Scientist: The binder covers a mostly helical face of a Bacteroidales hemagglutinin, where hydrophobic side chains lie beside a cluster of arginines.

The target is: MATAAAADTARDQAWRGVNNYLTAMLAHPDEEKRTLARMFKDEFDKYGDPTNLSQTEESGVLHNLLQDTRSYASHLTEPIYLDAWLNDLNAKEEAFLEAVAARNRSEASRAARIGQVKETRTAAETAYRTLVDTVNALALLNGDADYADFIDHVNAMIDRQKQVIKTRATNHAKKKEDEKPGELS

The starting 71-residue minibinder is: NMTDKQLMLKAFIEFLRMVERFLEDLGEPPDDDDEEIRDDLKFFRELAEAIREFREKLEKKLEEELDDDDD

The predicted pose of the binder on its target:
Amino acid sequence: MATAAAADTARDQAWRGVNNYLTAMLAHPDEEKRTLARMFKDEFDKYGDPTNLSQTEESGVLHNLLQDTRSYASHLTEPIYLDAWLNDLNAKEEAFLEAVAARNRSEASRAARIGQVKETRTAAETAYRTLVDTVNALALLNGDADYADFIDHVNAMIDRQKQVIKTRATNHAKKKEDEKPGELS
Amino acid sequence: NMTDKQLMLKAFIEFLRMVERFLEDLGEPPDDDDEEIRDDLKFFRELAEAIREFREKLEKKLEEELDDDDD
């Protein structure tokens, strides 16, 4: 299954393909083909170029455009043979909608993982205090060289992570200056 | 027979093992685009590795103390 971004690109390509085909057919030497091309091109022109719209707006335009072309179903085959082009555009829009749905399901799974990470930060802070207290007690009983080395190592790791989190908070504040401060400490 | 000190060390070793398992159960970082979550998961994995190395040293020290029965 294509990503939503890849499916969006593919439907843009399909729209441009149909639009370009219709534009070329406006110059076709056969009068009947020119007349039909004008009819379908007028439907395309009614909606403009949707490829620069937001993804949701583009889907709305494509749905309406495809629905309007069905009003001319008797003209989709001979002599202009637009059916293959419109079927492809419709398939690309359906693939886009499915890619968005798959992304939304994946984002829900990621939200659950984000919750796990937040709970783990909370638990880790509690466990860290218990860990330090226990290591200090054992250092008094067993000597402190390996215990001191471990404390120094973990403290360095935690200090680095605190700076990462602080930098994240600073970067988020720069991007969204009017948001309320969160509790990040 | 273990001393109270050795029992405390053994209990601490088991606590460390529980913390390691918890951190490992969070899983591997996804290849998704959320860099902050990937970095947090990497930190937890690095922490689990540091704890494992320390626990293994403590297990070796406890084994050595049990073999050294003089004095």

Colleague: None of these binders has been made or tested; structures and outcomes alike are computed. Mutations are always in the binder, and the residues they touch are the target's.

Scientist: F12→M, E28→M and F44→L come together. F12 packs against L131, T134, V135 and L138, E28 grazes R113, and F44 rests on T120 and R121. Does binding drop?

Colleague: Yes, it is predicted to drop. M12 keeps only V135 and L138, M28 has no stable partner, and L44 makes just glancing contact. Losing two rings probably thins the packing. The starting design remains the incumbent.

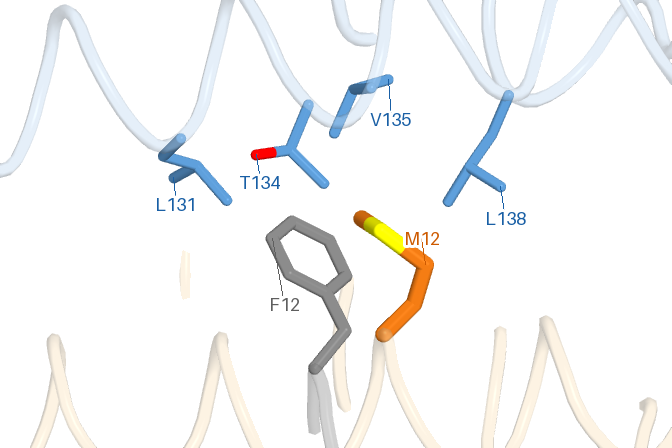
F12→M by target L131, T134, V135 and L138, with the old side chain gray, the new orange and target residues blue. In every panel, a dashed line is a polar contact in that particular model; some don't hold up in repeat predictions, and the text doesn't count them.

Scientist: Should I prioritize F12→H with F43→M? F12 occupies that hydrophobic patch, and F43 touches M157 and Q161.

Colleague: No, predicted binding falls sharply, and no reliable pose emerges. Polar histidine may suit the patch poorly, though either mutation could be responsible.

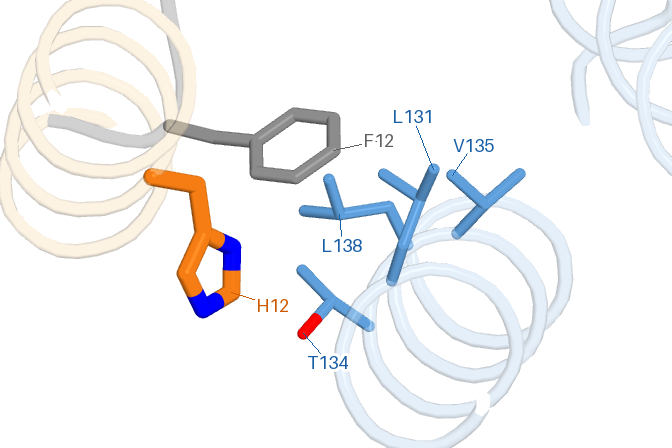
F12→H with target L131, T134, V135 and L138.

Scientist: L9 brushes L138 and Y147, while D31 has no lasting contact. Is L9→Q with D31→K an upgrade?

Colleague: No, more of a predicted sidegrade, so the incumbent stays. Q9 skims N142 and Y147, and K31 finds no partner. Both positions seem peripheral.

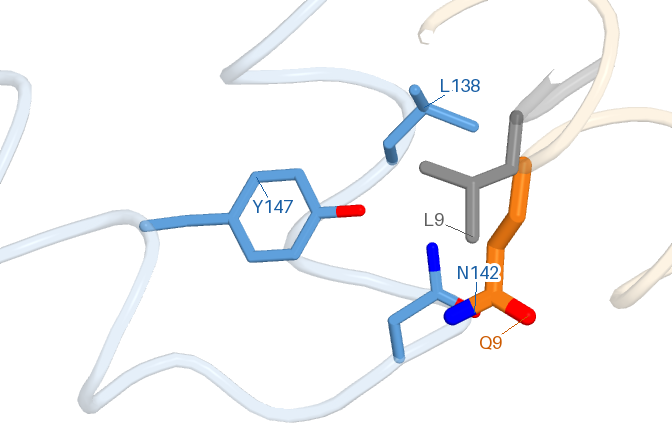
L9→Q with target L138, N142 and Y147.

Scientist: Can I order D25→A with L26→Q without losing binding? D25 holds nothing steadily; L26 lies against Q116 and T120 and makes a backbone hydrogen bond to R113.

Colleague: Yes, binding should improve by this prediction, and this becomes the incumbent. A25 packs against A101 and makes a backbone hydrogen bond to N104. Q26 keeps the R113 bond and adds bonds to Q116 and T120. Binder L7, A11 and F15 gain A73, R70 and H63 respectively, so the first helix may seat more fully.

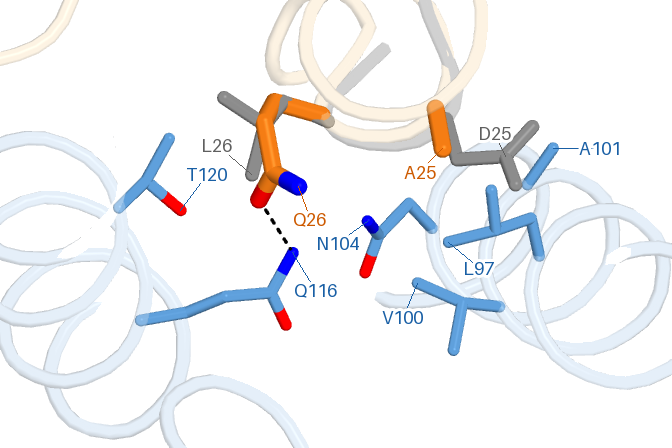
D25→A and L26→Q near target A101, N104, Q116 and T120, with the old binder laid onto the new pose.

Scientist: Should F12→W, G27→K and F54→W be avoided? F12 sits in its patch, G27 grazes R113, and F54 meets Y147 and F150.

Colleague: As a set, yes: computed binding drops steeply, with no dependable pose. The tryptophans may be too bulky, but the cause is unresolved.

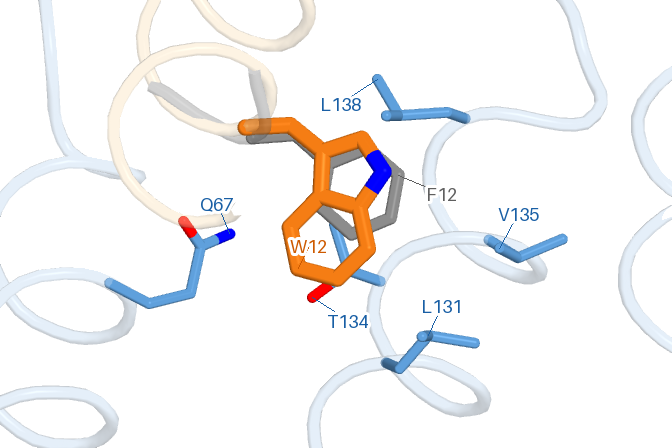
F12→W near target Q67, L131, V135 and L138, with the variant laid onto the earlier design's pose.

Scientist: Judge A11→V with F22→Y. A11 touches R70, and F22 nestles among T56, S59, H63, L97, T120 and A123. Does binding drop?

Colleague: Yes, it drops in the prediction. V11 loses R70, and Y22 retains only A123. These sites may lack room for extra methyl groups or a hydroxyl.

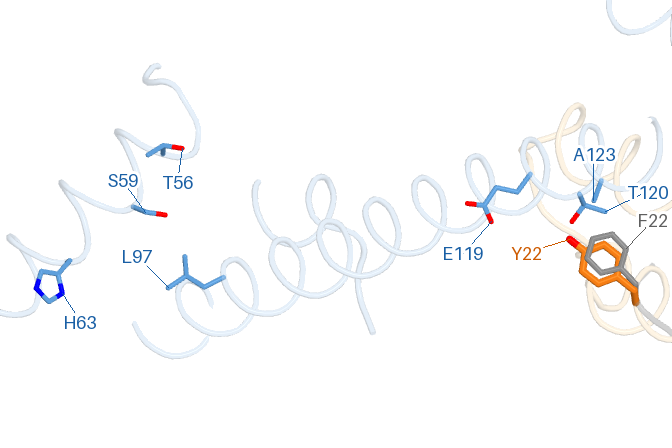
F22→Y with target T56, S59, H63, L97, T120 and A123.

Scientist: P30 skims E107 and R113, and L47 packs against V154 and M157. Should I prioritize P30→Y with L47→V?

Colleague: No particular reason; predicted binding is about unchanged, and neither is kept. Y30 leans on R113, while the shorter V47 reaches only M157. New salt bridges from binder D33 and E36 may offset lost packing.

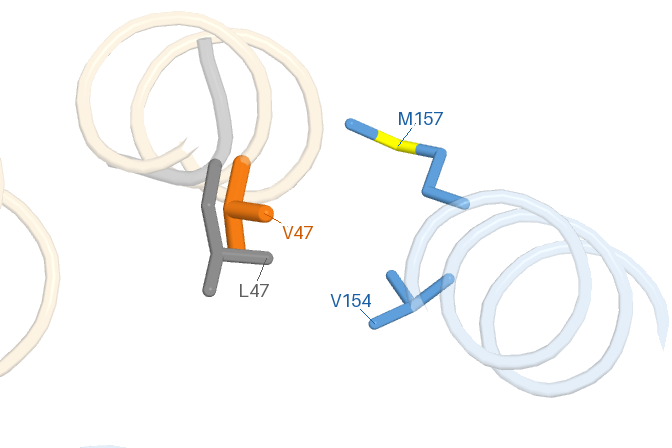
L47→V with target V154 and M157.

Scientist: Is F15→Y, D40→M and F43→L an upgrade? F15 contacts H63, Q67, A127, T130 and L131. D40 touches V117, forms salt bridges with R121 and R168, and hydrogen-bonds to Q161. F43 covers M157, I158 and Q161.

Colleague: No, a predicted downgrade. Y15 gains hydrogen bonds to N64 and the A127 backbone, but M40 gives up the salt bridges and hydrogen bond, and L43 loses I158. Removing an acid from between arginines is a plausible cost.

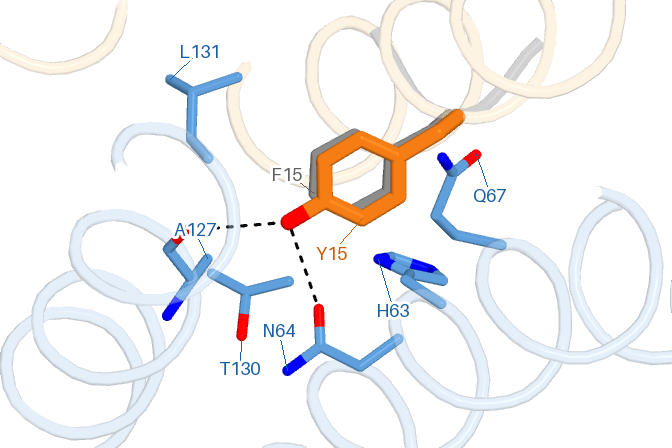
F15→Y with target H63, N64, Q67, A127 and L131.

Scientist: M8 rests on L138, and Q26 hydrogen-bonds to R113, Q116 and T120. Can I safely order M8→F with Q26→R?

Colleague: Yes, modelled binding holds steady, leaving the incumbent in place. F8 adds T134, while R26 keeps only T120. The gains and losses may cancel.

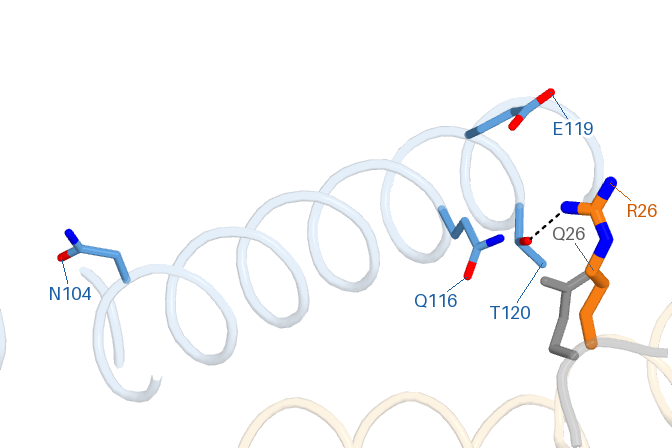
Q26→R with target N104, Q116, E119 and T120.

Scientist: Should M18→H with F44→H be avoided? M18 lies among H63, L66, N90 and E93, and F44 against V117, T120 and R121.

Colleague: Yes, binding is expected to drop. H18 makes no stable contact, and H44 touches only A124. Histidine's short, polar ring probably fills these spaces less well.

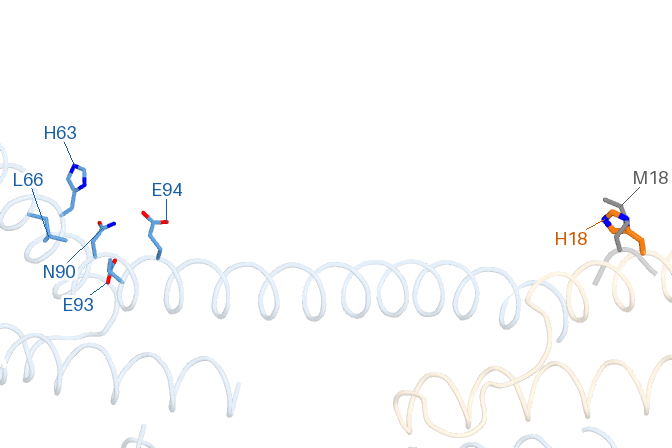
M18→H with target H63, L66, N90, E93 and E94.

Scientist: Judge L16→M, R17→L and F54→R. L16 touches L131, R17 forms a salt bridge with E94, and F54 packs against Y147 and F150. Does binding drop?

Colleague: Yes, the predicted drop is large. M16 moves to F150, L17 loses the salt bridge, and R54 keeps only F150. Breaking a charge pair and putting a charge into an aromatic patch could both hurt.

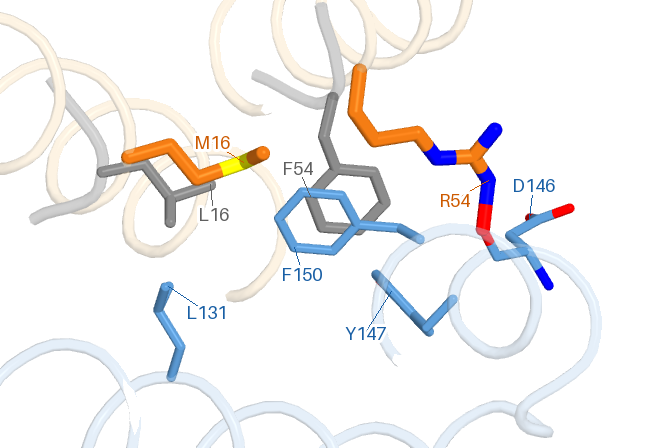
L16→M and F54→R with target L131, D146, Y147 and F150.

Scientist: Should I prioritize D34→L, A50→V and F54→Y? D34 pairs with R110, A50 brushes F150, H153 and M157, and F54 has its aromatic neighbors.

Colleague: No particular reason; computed binding stays about level, and the incumbent stands. The pose shifts: L34 loses R110, V50 packs against H153 and M157, and Y54 against D149 and F150. Keeping a similar ring at 54 may make this tolerable.

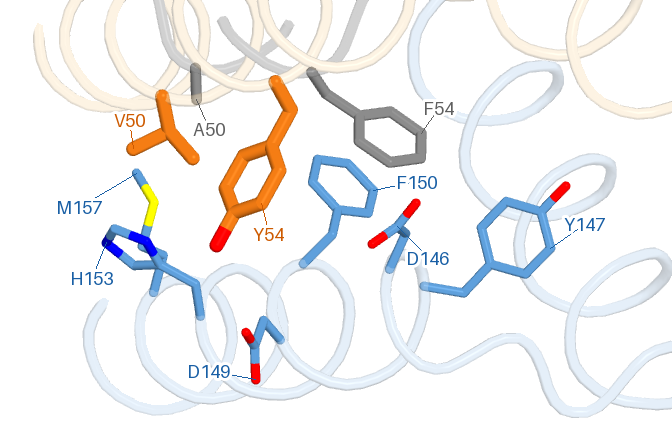
A50→V and F54→Y with target Y147, D149, F150, H153 and M157.

Scientist: Is F15→Y with F44→R an upgrade? F15 still spans H63, Q67, A127, T130 and L131, and F44 covers V117, T120 and R121.

Colleague: Yes, a predicted upgrade, and the new incumbent. Y15 packs only against L131 here. R44 hydrogen-bonds to T120 and the V117 backbone and lies along T120 and A124, so its reach and polar tip may help. F15→Y also appeared in a weaker design, and its own effect is unknown.

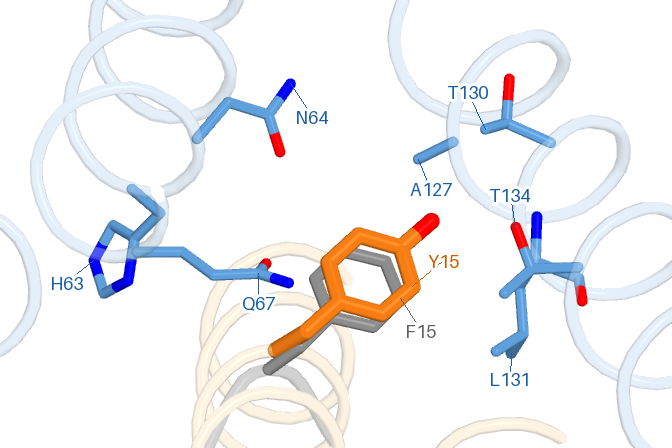
F15→Y with target H63, N64, Q67, L131 and T134.

Scientist: Can I order F12→E, E46→F and F54→L without worry? F12 contacts T134, V135 and L138, E46 grazes M157, and F54 meets V135, D146, Y147 and F150.

Colleague: No, predicted binding collapses, and the pose is uncertain. Burying glutamate among hydrophobic residues is probably costly, as losing the ring at 54 may be.

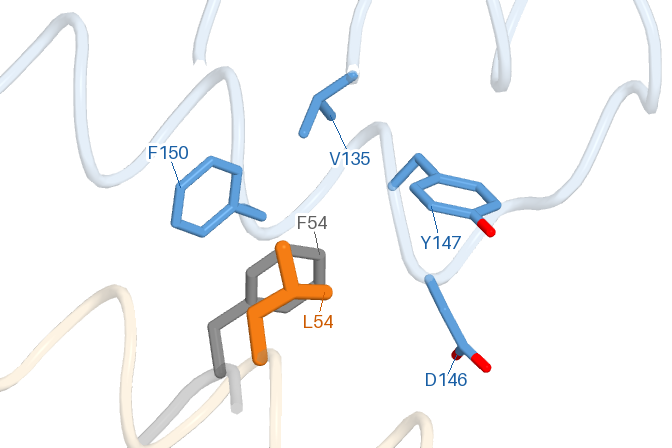
F54→L with target V135, D146, Y147 and F150.

Scientist: Should Q26→L, L41→R and R44→Y be avoided? Q26 now hydrogen-bonds to N104 and touches Q116 and V117, L41 rests on V117, and R44 has its bonds to V117 and T120.

Colleague: No, the set boosts predicted binding and becomes the incumbent. L26 and Y44 both pack against T120 and A124, perhaps covering that small-residue surface together. R41 sits near R113, a like charge that would not explain the gain, but binder R17, D32 and D34 gain salt bridges to E94, R113 and R110 respectively. Leucine's return at 26 suggests the best residue depends on its neighbors.

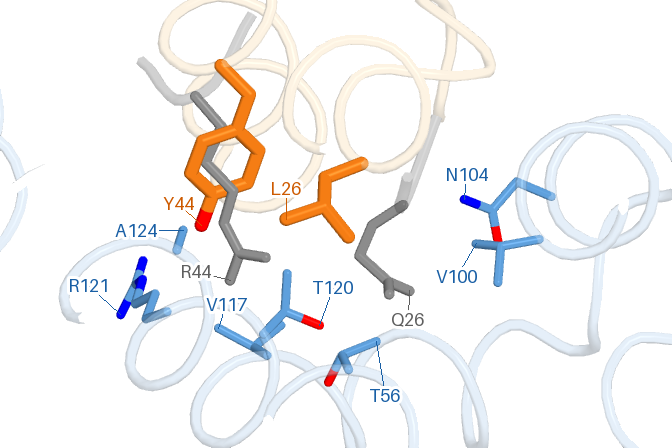
Q26→L and R44→Y with target V117, T120, R121 and A124.

Scientist: Judge D4→H with D33→E. D4 skims S74, and D33 forms salt bridges with R110 and R113. Does binding drop?

Colleague: No, it is predicted to hold steady; the incumbent stays. H4 has no lasting contact, and E33 preserves both bridges, suggesting charge matters more than length.

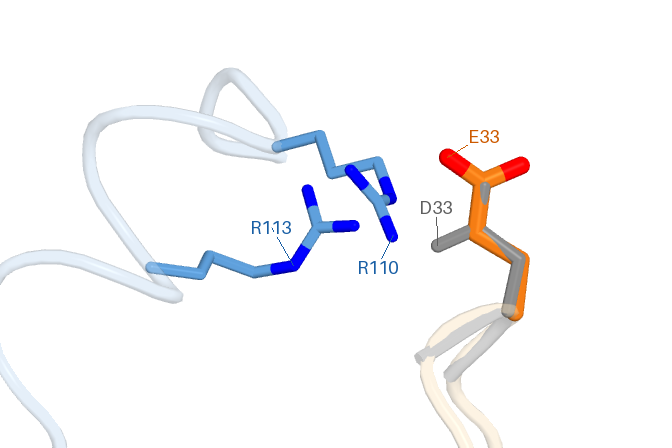
D33→E with target R110 and R113.

Scientist: Should I prioritize D4→Y with F12→Y? D4 brushes S74, and F12 packs against T134, V135 and L138.

Colleague: No particular reason; expected binding is essentially unchanged, so neither is kept. Y4 finds no partner, while Y12 retains T134 and L138, probably because its ring resembles phenylalanine's.

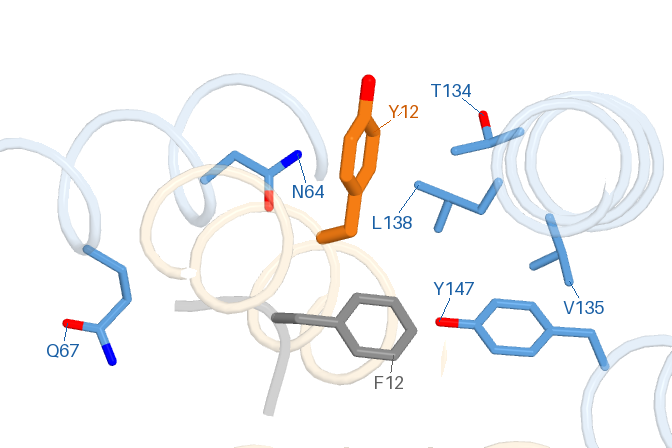
F12→Y with target T134, V135, L138 and Y147.

Scientist: Which design is best overall?

Colleague: The incumbent, carrying F15→Y, D25→A, L41→R and F44→Y relative to the start. Its predicted binding is far better, with a confidently modelled interface.

Its sequence is: NMTDKQLMLKAFIEYLRMVERFLEALGEPPDDDDEEIRDDRKFYRELAEAIREFREKLEKKLEEELDDDDD

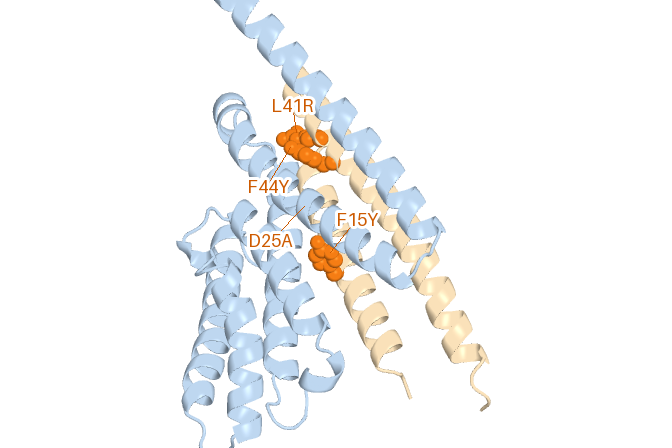
The final complex, with the target pale blue, the binder pale orange and side chains that differ from the start as orange spheres.

Scientist: What does this target want from a binder?

Colleague: The predictions favor phenylalanine or tyrosine at binder positions 12 and 54, against the target's L138 and F150 patches. Binder M18 and F22 fill sites around target H63, where binder Y15 also packs, hydrogen-bonding to target N64. Small alanines suit binder positions 11 and 25. Binder L26 and Y44 cover target T120 and A124, and binder F43 and L47 cover target M157.

They also favor matched charges: acids at binder 32 to 34 facing target R110 and R113, binder D40 facing target R121, and binder R17 facing target E94.

Since every design changes several residues, the warnings are inferences. Avoid charge or tryptophan at binder 12 and 54, histidine at 12, 18 and 44, extra bulk at 11 and 22, and loss of the acid at 40.